Q: What is the target, and where does the binder sit?

A: It is a helix-turn-helix domain protein. An 87-residue, three-helix minibinder lies along the helices near its C-terminus. All structures and outcomes here are computer predictions, with no lab measurement behind them.

Q: The target sequence is: MRNVERAKQIAKSKGISFAFVCAQIGKSRSYLSEMLANNRDIPEKMIKPVADALGVTVEELTGEAPEQKEKHTPSEESELNAHAKAILYKYEQLNPAQRVMFEKMLDAALEAAKGKE

The starting binder is: NDSEEFFRSVLRFFRGFERSIEYWKKEFEEEGDEPMVKVLDFLLDLLREQIRRVEKVEDASSKESLLDILEFIDRFLDTLLKYQEEQ

Here is the predicted structure of the unmutated complex.
Amino acid sequence: MRNVERAKQIAKSKGISFAFVCAQIGKSRSYLSEMLANNRDIPEKMIKPVADALGVTVEELTGEAPEQKEKHTPSEESELNAHAKAILYKYEQLNPAQRVMFEKMLDAALEAAKGKE
Amino acid sequence: NDSEEFFRSVLRFFRGFERSIEYWKKEFEEEGDEPMVKVLDFLLDLLREQIRRVEKVEDASSKESLLDILEFIDRFLDTLLKYQEEQ
Repeated sequence: MRNVERAKQIAKSKGISFAFVCAQIGKSRSYLSEMLANNRDIPEKMIKPVADALGVTVEELTGEAPEQKEKHTPSEESELNAHAKAILYKYEQLNPAQRVMFEKMLDAALEAAKGKE
Repeated sequence: NDSEEFFRSVLRFFRGFERSIEYWKKEFEEEGDEPMVKVLDFLLDLLREQIRRVEKVEDASSKESLLDILEFIDRFLDTLLKYQEEQ
């Protein structure tokens, strides 16, 4: 199994888009999906950045620990961090009007959570 | 006790978000932006289903509840971005 295929499985299990991973490593949105389609794999120097963007270790991405690969067990902190990074990435792509709308929705939800009116 | 208070705060979060989506949907209805109204209706349906799931479980841990929030926000933003790309 190629490392890019493993990266896709990890991203899917964590709800992280390849576009998010590509943005984190400074590449175009299609960078990883083009590797999948063209029988290519992640360059050695990009393995660590991709693993970091996915919130996994290099060993988990490369499959050097097969039991880790089959036992898909990400830490809870890594899961939260991956979602937070994905949210920031998507938020920054909103046009100005939608960003204002989302911010106001989030502000209202946070005030409701506090129990203040 | 602390988990119950956080759980209730998460429910209030989702309900506040629901009210805010309803407000913005009405604004777009008045402006005649039917594509955005349909997007917000879809997001309301997703949010209401999430609220029903959360109310049903009641004993979710604080981390499970936080993940529920982040997953919803992730899907919310994904939906808005797909709308932007289709215009």

What's the likely effect of the binder mutations Asn1→Ser, Ser62→Lys and Lys63→Phe?

A: A predicted gain in binding, so this candidate becomes the incumbent, the design to beat. On helix 3, position 63 trades a salt bridge with target Glu76 for packing against target Glu76 and Leu80. The other two make no lasting contact, though no mutation can be credited alone.

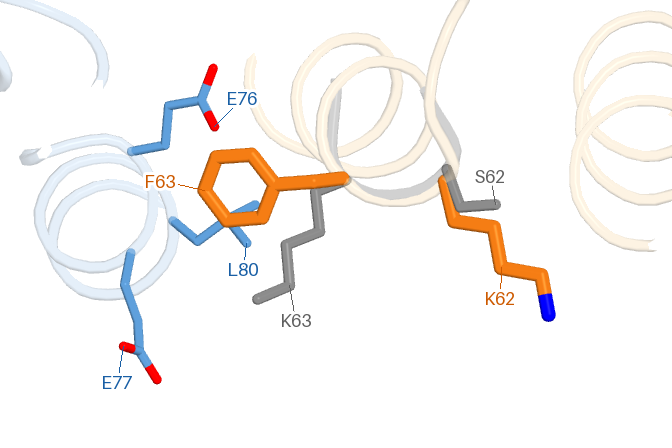
Lys63→Phe and Ser62→Lys overlaid near target Glu76, Glu77 and Leu80, with old side chains gray, new ones orange and target residues blue. Each close-up shows one of several predicted models, with close polar atoms joined by dashes; the discussion ignores those that don't recur across predictions.

Q: How do Ile73→Trp, Asp74→Gln and Leu81→Tyr affect binding strength?

A: Predicted strength falls sharply, and the binder cannot be placed reliably. Ile73 fits against target Ile87 and Phe102, where tryptophan may be too bulky.

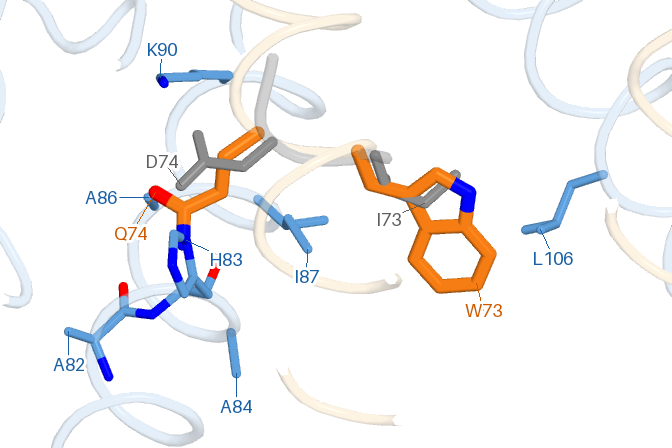
Asp74→Gln and Ile73→Trp, laid onto the incumbent's pose near target His83, Ile87 and Lys90.

Q: Would you expect Asp74→His, Leu81→Tyr and Gln84→Tyr to loosen the hold?

A: Yes, it is predicted to loosen. Position 74's salt bridge to target Lys90 becomes a hydrogen bond, and Gln84's hydrogen bonds to target Gln93 and Asn95 disappear. Binder positions 77 and 81 also lose target Leu94.

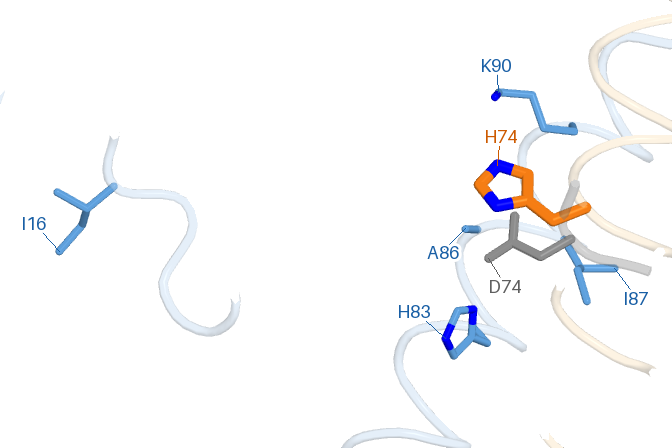
Asp74→His beside target His83, Ala86 and Lys90.

Q: How would you classify Phe17→Leu, Lys82→Glu and Gln84→Met?

A: Neutral for predicted affinity, so the incumbent stays. On helix 1, Leu17 keeps only target Met105 from the ring's hydrophobic patch. Met84 replaces hydrogen bonds with packing against target Leu94 and Gln98, which may compensate.

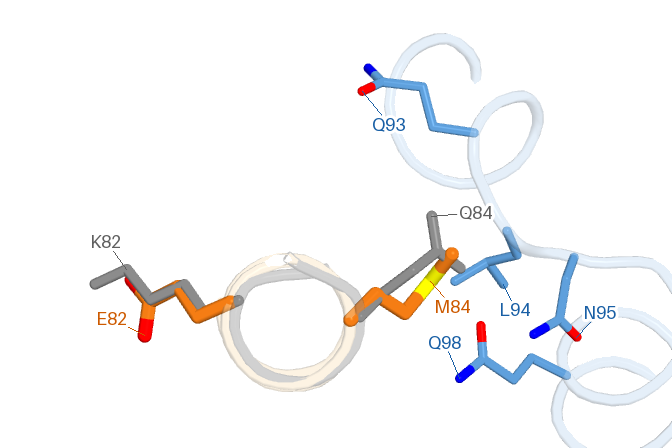
Gln84→Met and Lys82→Glu overlaid near target Leu94, Asn95 and Gln98.

Q: What's likely with Leu70→Tyr, Arg75→Tyr and Leu80→Tyr?

A: A predicted loss in binding. Tyr70 reaches target Ala84 instead of Ile87, while binder Phe63 and Leu66 lose target Leu80. The larger ring may push that end of helix 3 away.

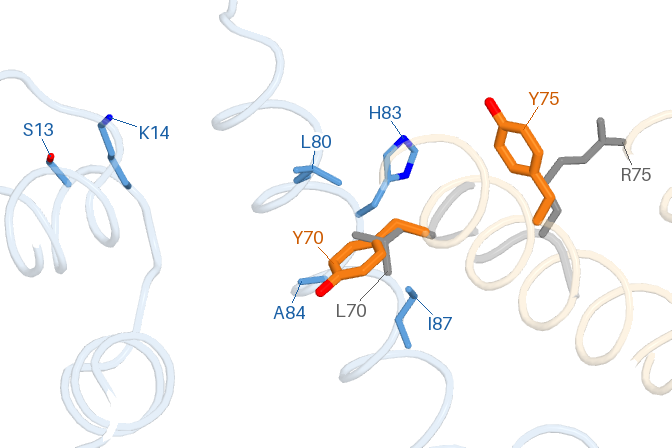
Leu70→Tyr and Arg75→Tyr with target Leu80, His83, Ala84 and Ile87.

Q: What impact do Trp24→Tyr, Phe63→Lys and Tyr83→His have?

A: Computed binding strength is about the same, and none is kept. Tyr24 covers target Met101, Lys104 and Met105, as tryptophan does. Lys63 gives up target Leu80 but forms a salt bridge with target Glu79, so phenylalanine seems replaceable here.

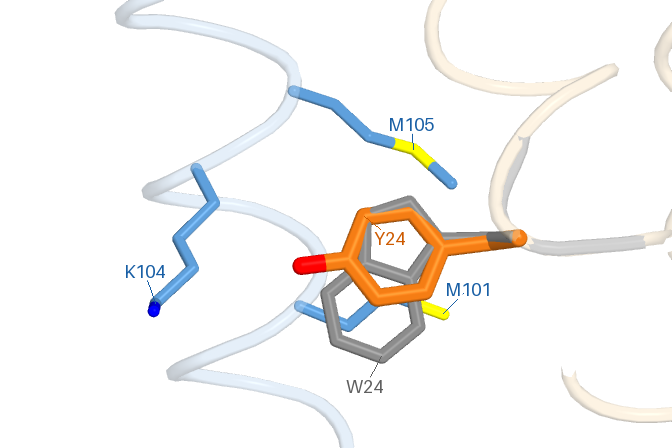
Trp24→Tyr overlaid against target Met101, Lys104 and Met105.

Q: Would Leu77→Trp, Leu81→Gln and Lys82→Asp loosen the hold?

A: Yes, greatly in the prediction, which finds no trustworthy arrangement. Leu77 nestles among target Ile87, Lys90, Tyr91, Leu94 and Phe102, a pocket probably too tight for tryptophan.

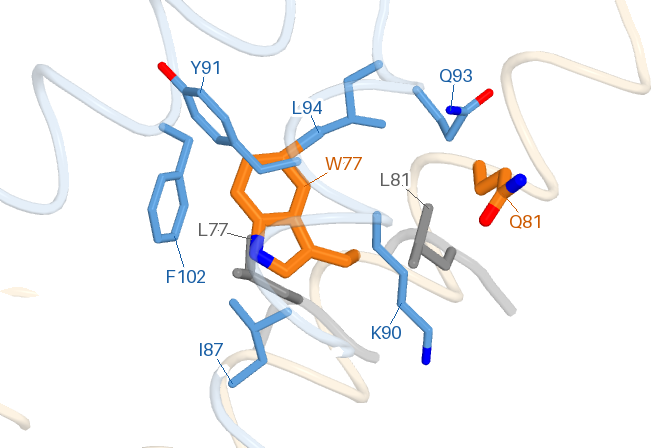
Leu77→Trp and Leu81→Gln among target Ile87, Tyr91, Leu94 and Phe102.

Q: Do Phe17→His, Leu70→Met and Asp74→Trp enhance affinity, reduce it or neither?

A: They strongly reduce predicted affinity, leaving the binder's placement uncertain. Polar histidine may suit target Phe102, Met105 and Leu106 poorly, and tryptophan cannot keep Asp74's salt bridge to target Lys90.

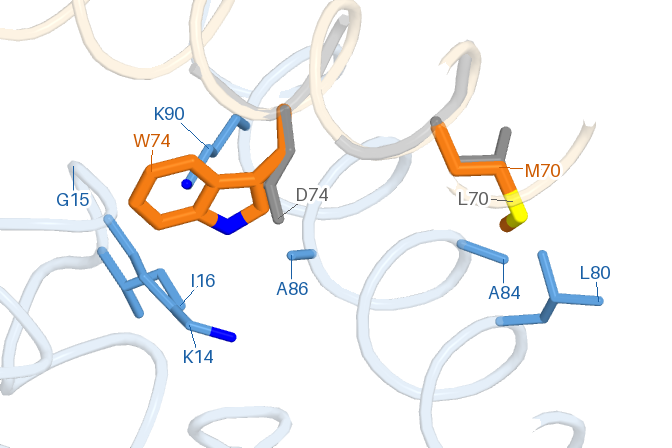
Asp74→Trp and Leu70→Met, laid onto the incumbent's pose near target Leu80, Ala86 and Lys90.

Q: What's the likely effect of Arg12→Glu, Phe13→Tyr and Trp24→Gln?

A: A large predicted loss in binding. Glu12 cannot donate arginine's hydrogen bonds to the target backbone at Ala112 and Ala113. Tyr13 loses target Leu106 and Gln24 loses target Lys104, thinning contact along helix 1.

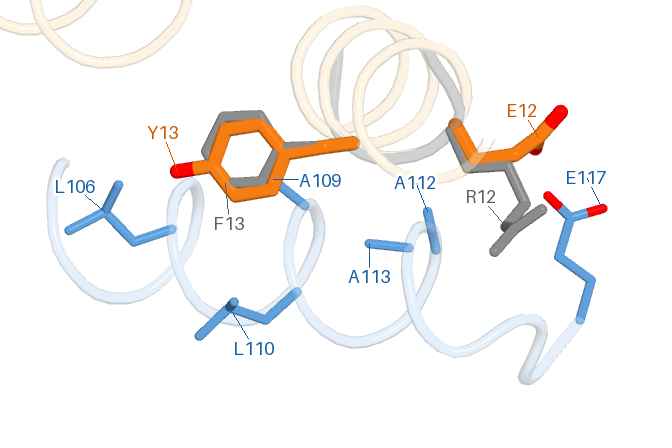
Phe13→Tyr and Arg12→Glu overlaid near target Leu106, Ala112 and Ala113.

Q: How does binding respond to Glu71→Asp, Leu81→Phe and Gln84→Met?

A: Its modelled strength decreases. The shorter Asp71 misses target His83, Phe81 loses target Leu94, and Met84 meets only target Gln98. Met84 also appears in a neutral candidate, where it does reach target Leu94, so the lost hydrogen bonds may not be the whole explanation.

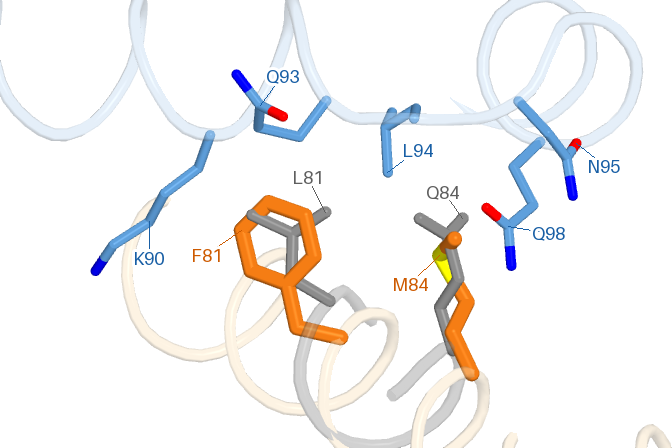
Gln84→Met and Leu81→Phe beside target Gln93, Leu94 and Gln98.

Q: Would you expect Ser61→Thr, Asp74→Gly and Leu81→Ile to loosen the hold?

A: No, it is predicted to tighten, and all three pass into the new incumbent. The contacts don't explain why. Gly74 surrenders the bonds to target His83 and Lys90, Ile81 keeps target Lys90 and Gln93 but loses Leu94, and Thr61 sits in a loop without a steady partner.

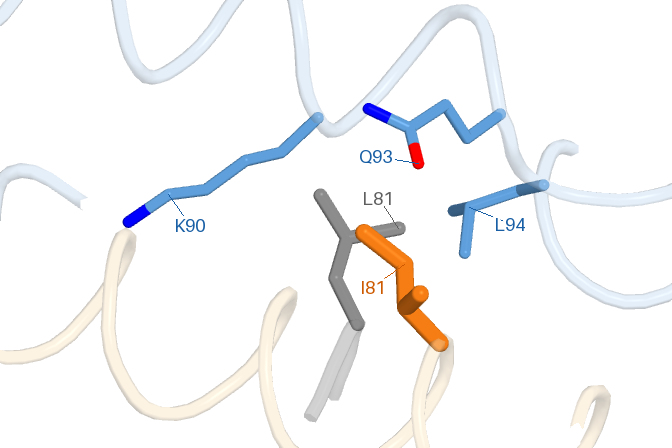
Leu81→Ile beside target Lys90, Gln93 and Leu94.

Q: How would you classify Arg12→Tyr, Phe17→Tyr and Phe76→Tyr?

A: Affinity-reducing, by prediction. Tyr12 lacks arginine's bonds to the target backbone, and Tyr17 loses target Phe102. Tyr76 keeps its partners, though hydroxyl groups may be costly on this greasy surface.

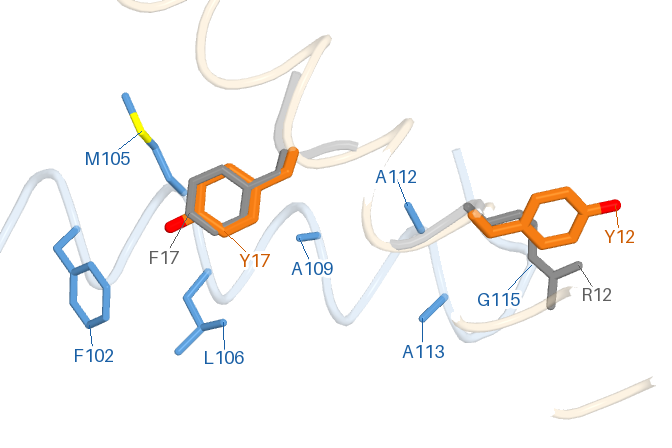
Phe17→Tyr and Arg12→Tyr along target Phe102, Met105 and Ala113.

Q: What's likely with Arg19→Lys, Leu40→Ala and Leu66→Asp?

A: A steep drop in predicted binding. On helix 2, Ala40 falls short of target Met101. Asp66 only grazes target Leu80, which binder Phe63 and Leu70 also lose, suggesting that the charge disrupts a hydrophobic cluster.

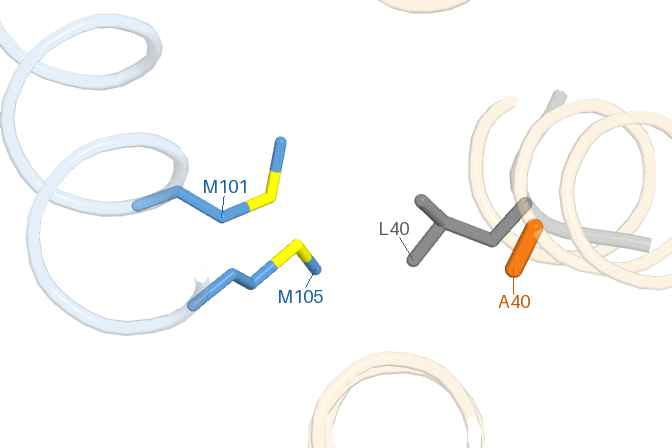
Leu40→Ala near target Met101 and Met105.

Q: What impact do Trp24→Tyr, Leu66→Glu and Gln84→Pro have?

A: Computed binding strength decreases. Tyr24 retains tryptophan's contacts, so the others are likelier causes. Glu66 leaves target Leu80 for a hydrogen bond with target His72, and Pro84, a poor helix former, loses the bonds to target Gln93 and Asn95.

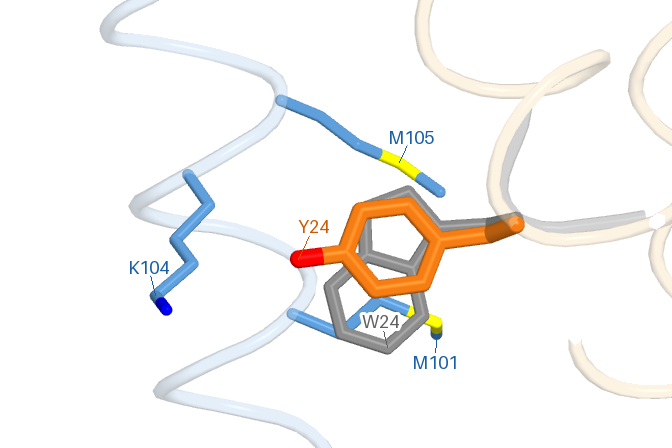
Trp24→Tyr against target Met101, Lys104 and Met105.

Q: Would Phe63→Glu, Leu70→Glu and Leu80→Met loosen the hold?

A: Yes, the modelled hold is far looser. Glu63 disengages, perhaps repelled by target Glu76 and Glu79. Glu70 hydrogen-bonds to target His83 but abandons target Leu80 and Ile87, while binder Met80 exchanges target Leu94 for Gln98.

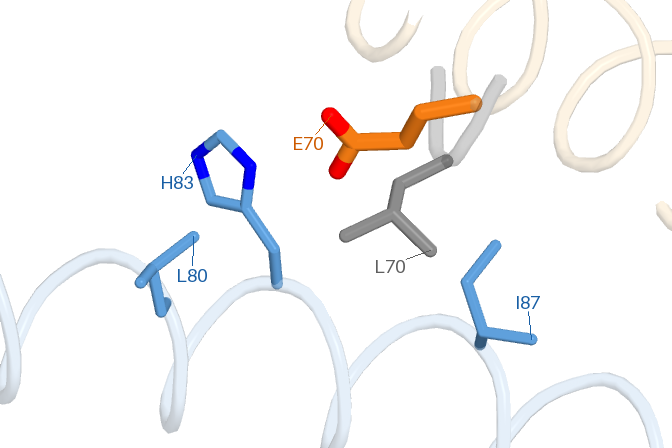
Leu70→Glu beside target Leu80, His83 and Ile87.

Q: Where do Leu66→Glu, Leu80→Met and Gln84→Pro fall on affinity?

A: They are predicted to be strongly affinity-reducing. Binder positions 63 and 66 lose target Leu80, and binder positions 80 and 84 lose target Leu94. The earlier Glu66 and Pro84 candidate suffers less, hinting that Met80 adds harm, although the two also differ at position 24.

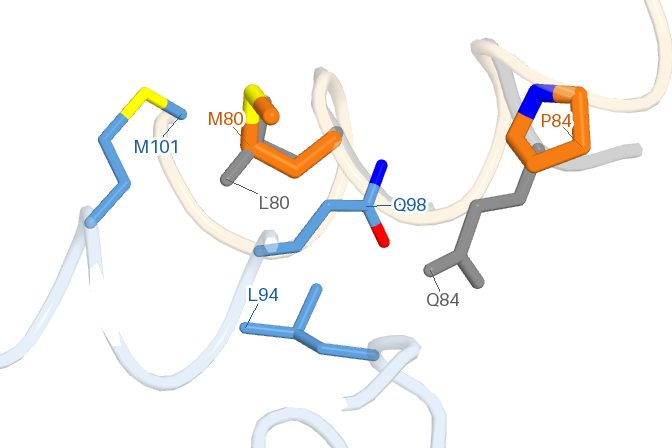
Leu80→Met and Gln84→Pro overlaid near target Leu94, Gln98 and Met101.

Q: What's the likely effect of Ser20→Arg, Phe63→Arg and Leu80→Thr?

A: A large loss in computed binding. Arg20 brings positive charge near target Lys104, a plausible source of repulsion. Arg63 merely brushes target Glu79 in place of the ring's packing, and Thr80 no longer reaches target Met101.

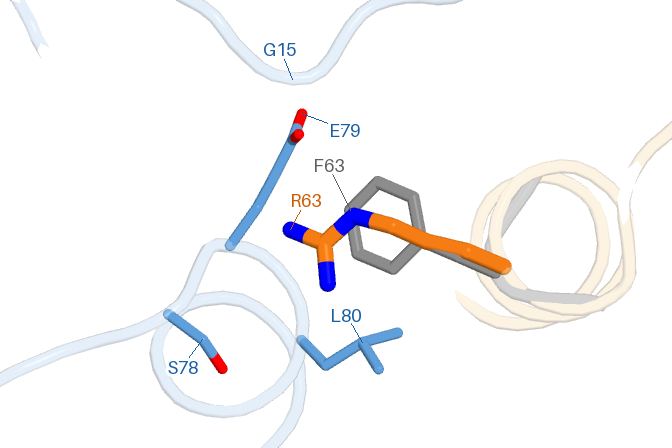
Phe63→Arg overlaid near target Glu79 and Leu80.

Q: How do Ser20→Gln, Trp24→Tyr and Leu47→Val affect binding strength?

A: It is essentially unchanged in the prediction, so the incumbent stands. Uncharged Gln20 keeps target Met105 and adds Ala108, Tyr24 still covers target Met101 and Met105, and position 47 stays off the interface.

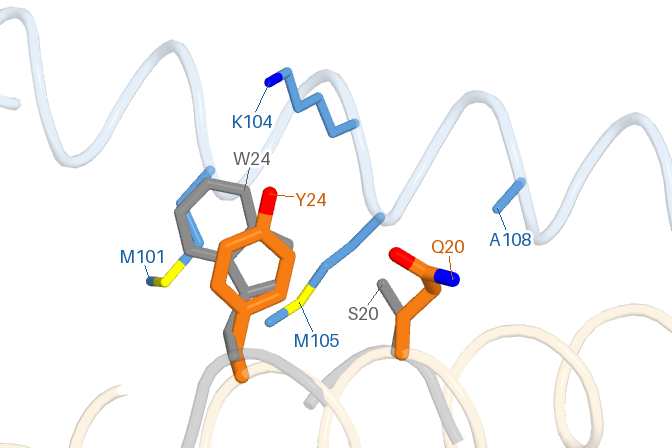
Trp24→Tyr and Ser20→Gln with target Met101, Met105 and Ala108.

Q: Would you expect Arg12→Thr, Phe63→Gly and Tyr83→Arg to loosen the hold?

A: Yes, a much looser hold is expected. Thr12 touches target Ala112 and Ala113 without arginine's hydrogen bonds, and Gly63 has no side chain to lay against target Leu80. Arg83 loses only a glancing contact with target Gln98.

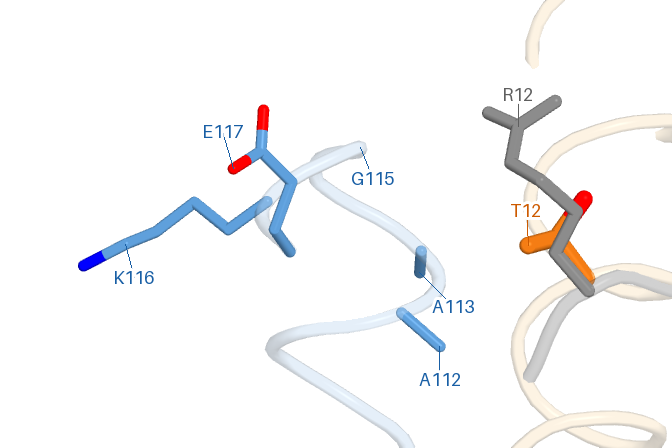
Arg12→Thr beside target Ala112, Ala113 and Gly115.

Q: Which design comes out best overall?

A: The one carrying Asn1→Ser, Ser61→Thr, Ser62→Lys, Lys63→Phe, Asp74→Gly and Leu81→Ile. It is predicted to bind far better than the start, with a confidently modelled interface.

Its sequence is: SDSEEFFRSVLRFFRGFERSIEYWKKEFEEEGDEPMVKVLDFLLDLLREQIRRVEKVEDATKFESLLDILEFIGRFLDTLIKYQEEQ

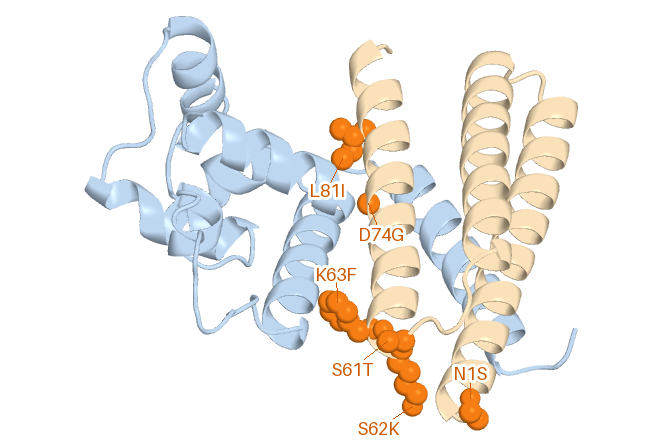
The final complex, with the target pale blue, the binder pale orange and side chains that differ from the start as orange spheres.

Q: What does this target want from a binder?

A: The predictions favor a closely fitted hydrophobic face. On helix 1, binder Phe13, Phe17 and Trp24 cover the target from Met101 to Ala113, with tyrosine tolerated at 24 and leucine at 17 in neutral candidates. On helix 3, binder Phe63, Leu66 and Leu70 surround target Leu80, while binder Ile73, Phe76, Leu77 and Leu80 meet the patch around target Ile87, Leu94 and Phe102.

Polar contacts line the edges: binder Arg12 bonds to the target backbone, Asp78 pairs with target Lys90, and Gln84 bonds to target Gln93 and Asn95. The salt bridge from binder position 74 appears dispensable.

Because the mutations come in groups, blame is tentative. Still, the predictions disfavor binders with acidic residues at 63, 66 or 70, bulky rings at 70, 73 or 77, or the tested replacements for their own Arg12 and Leu80.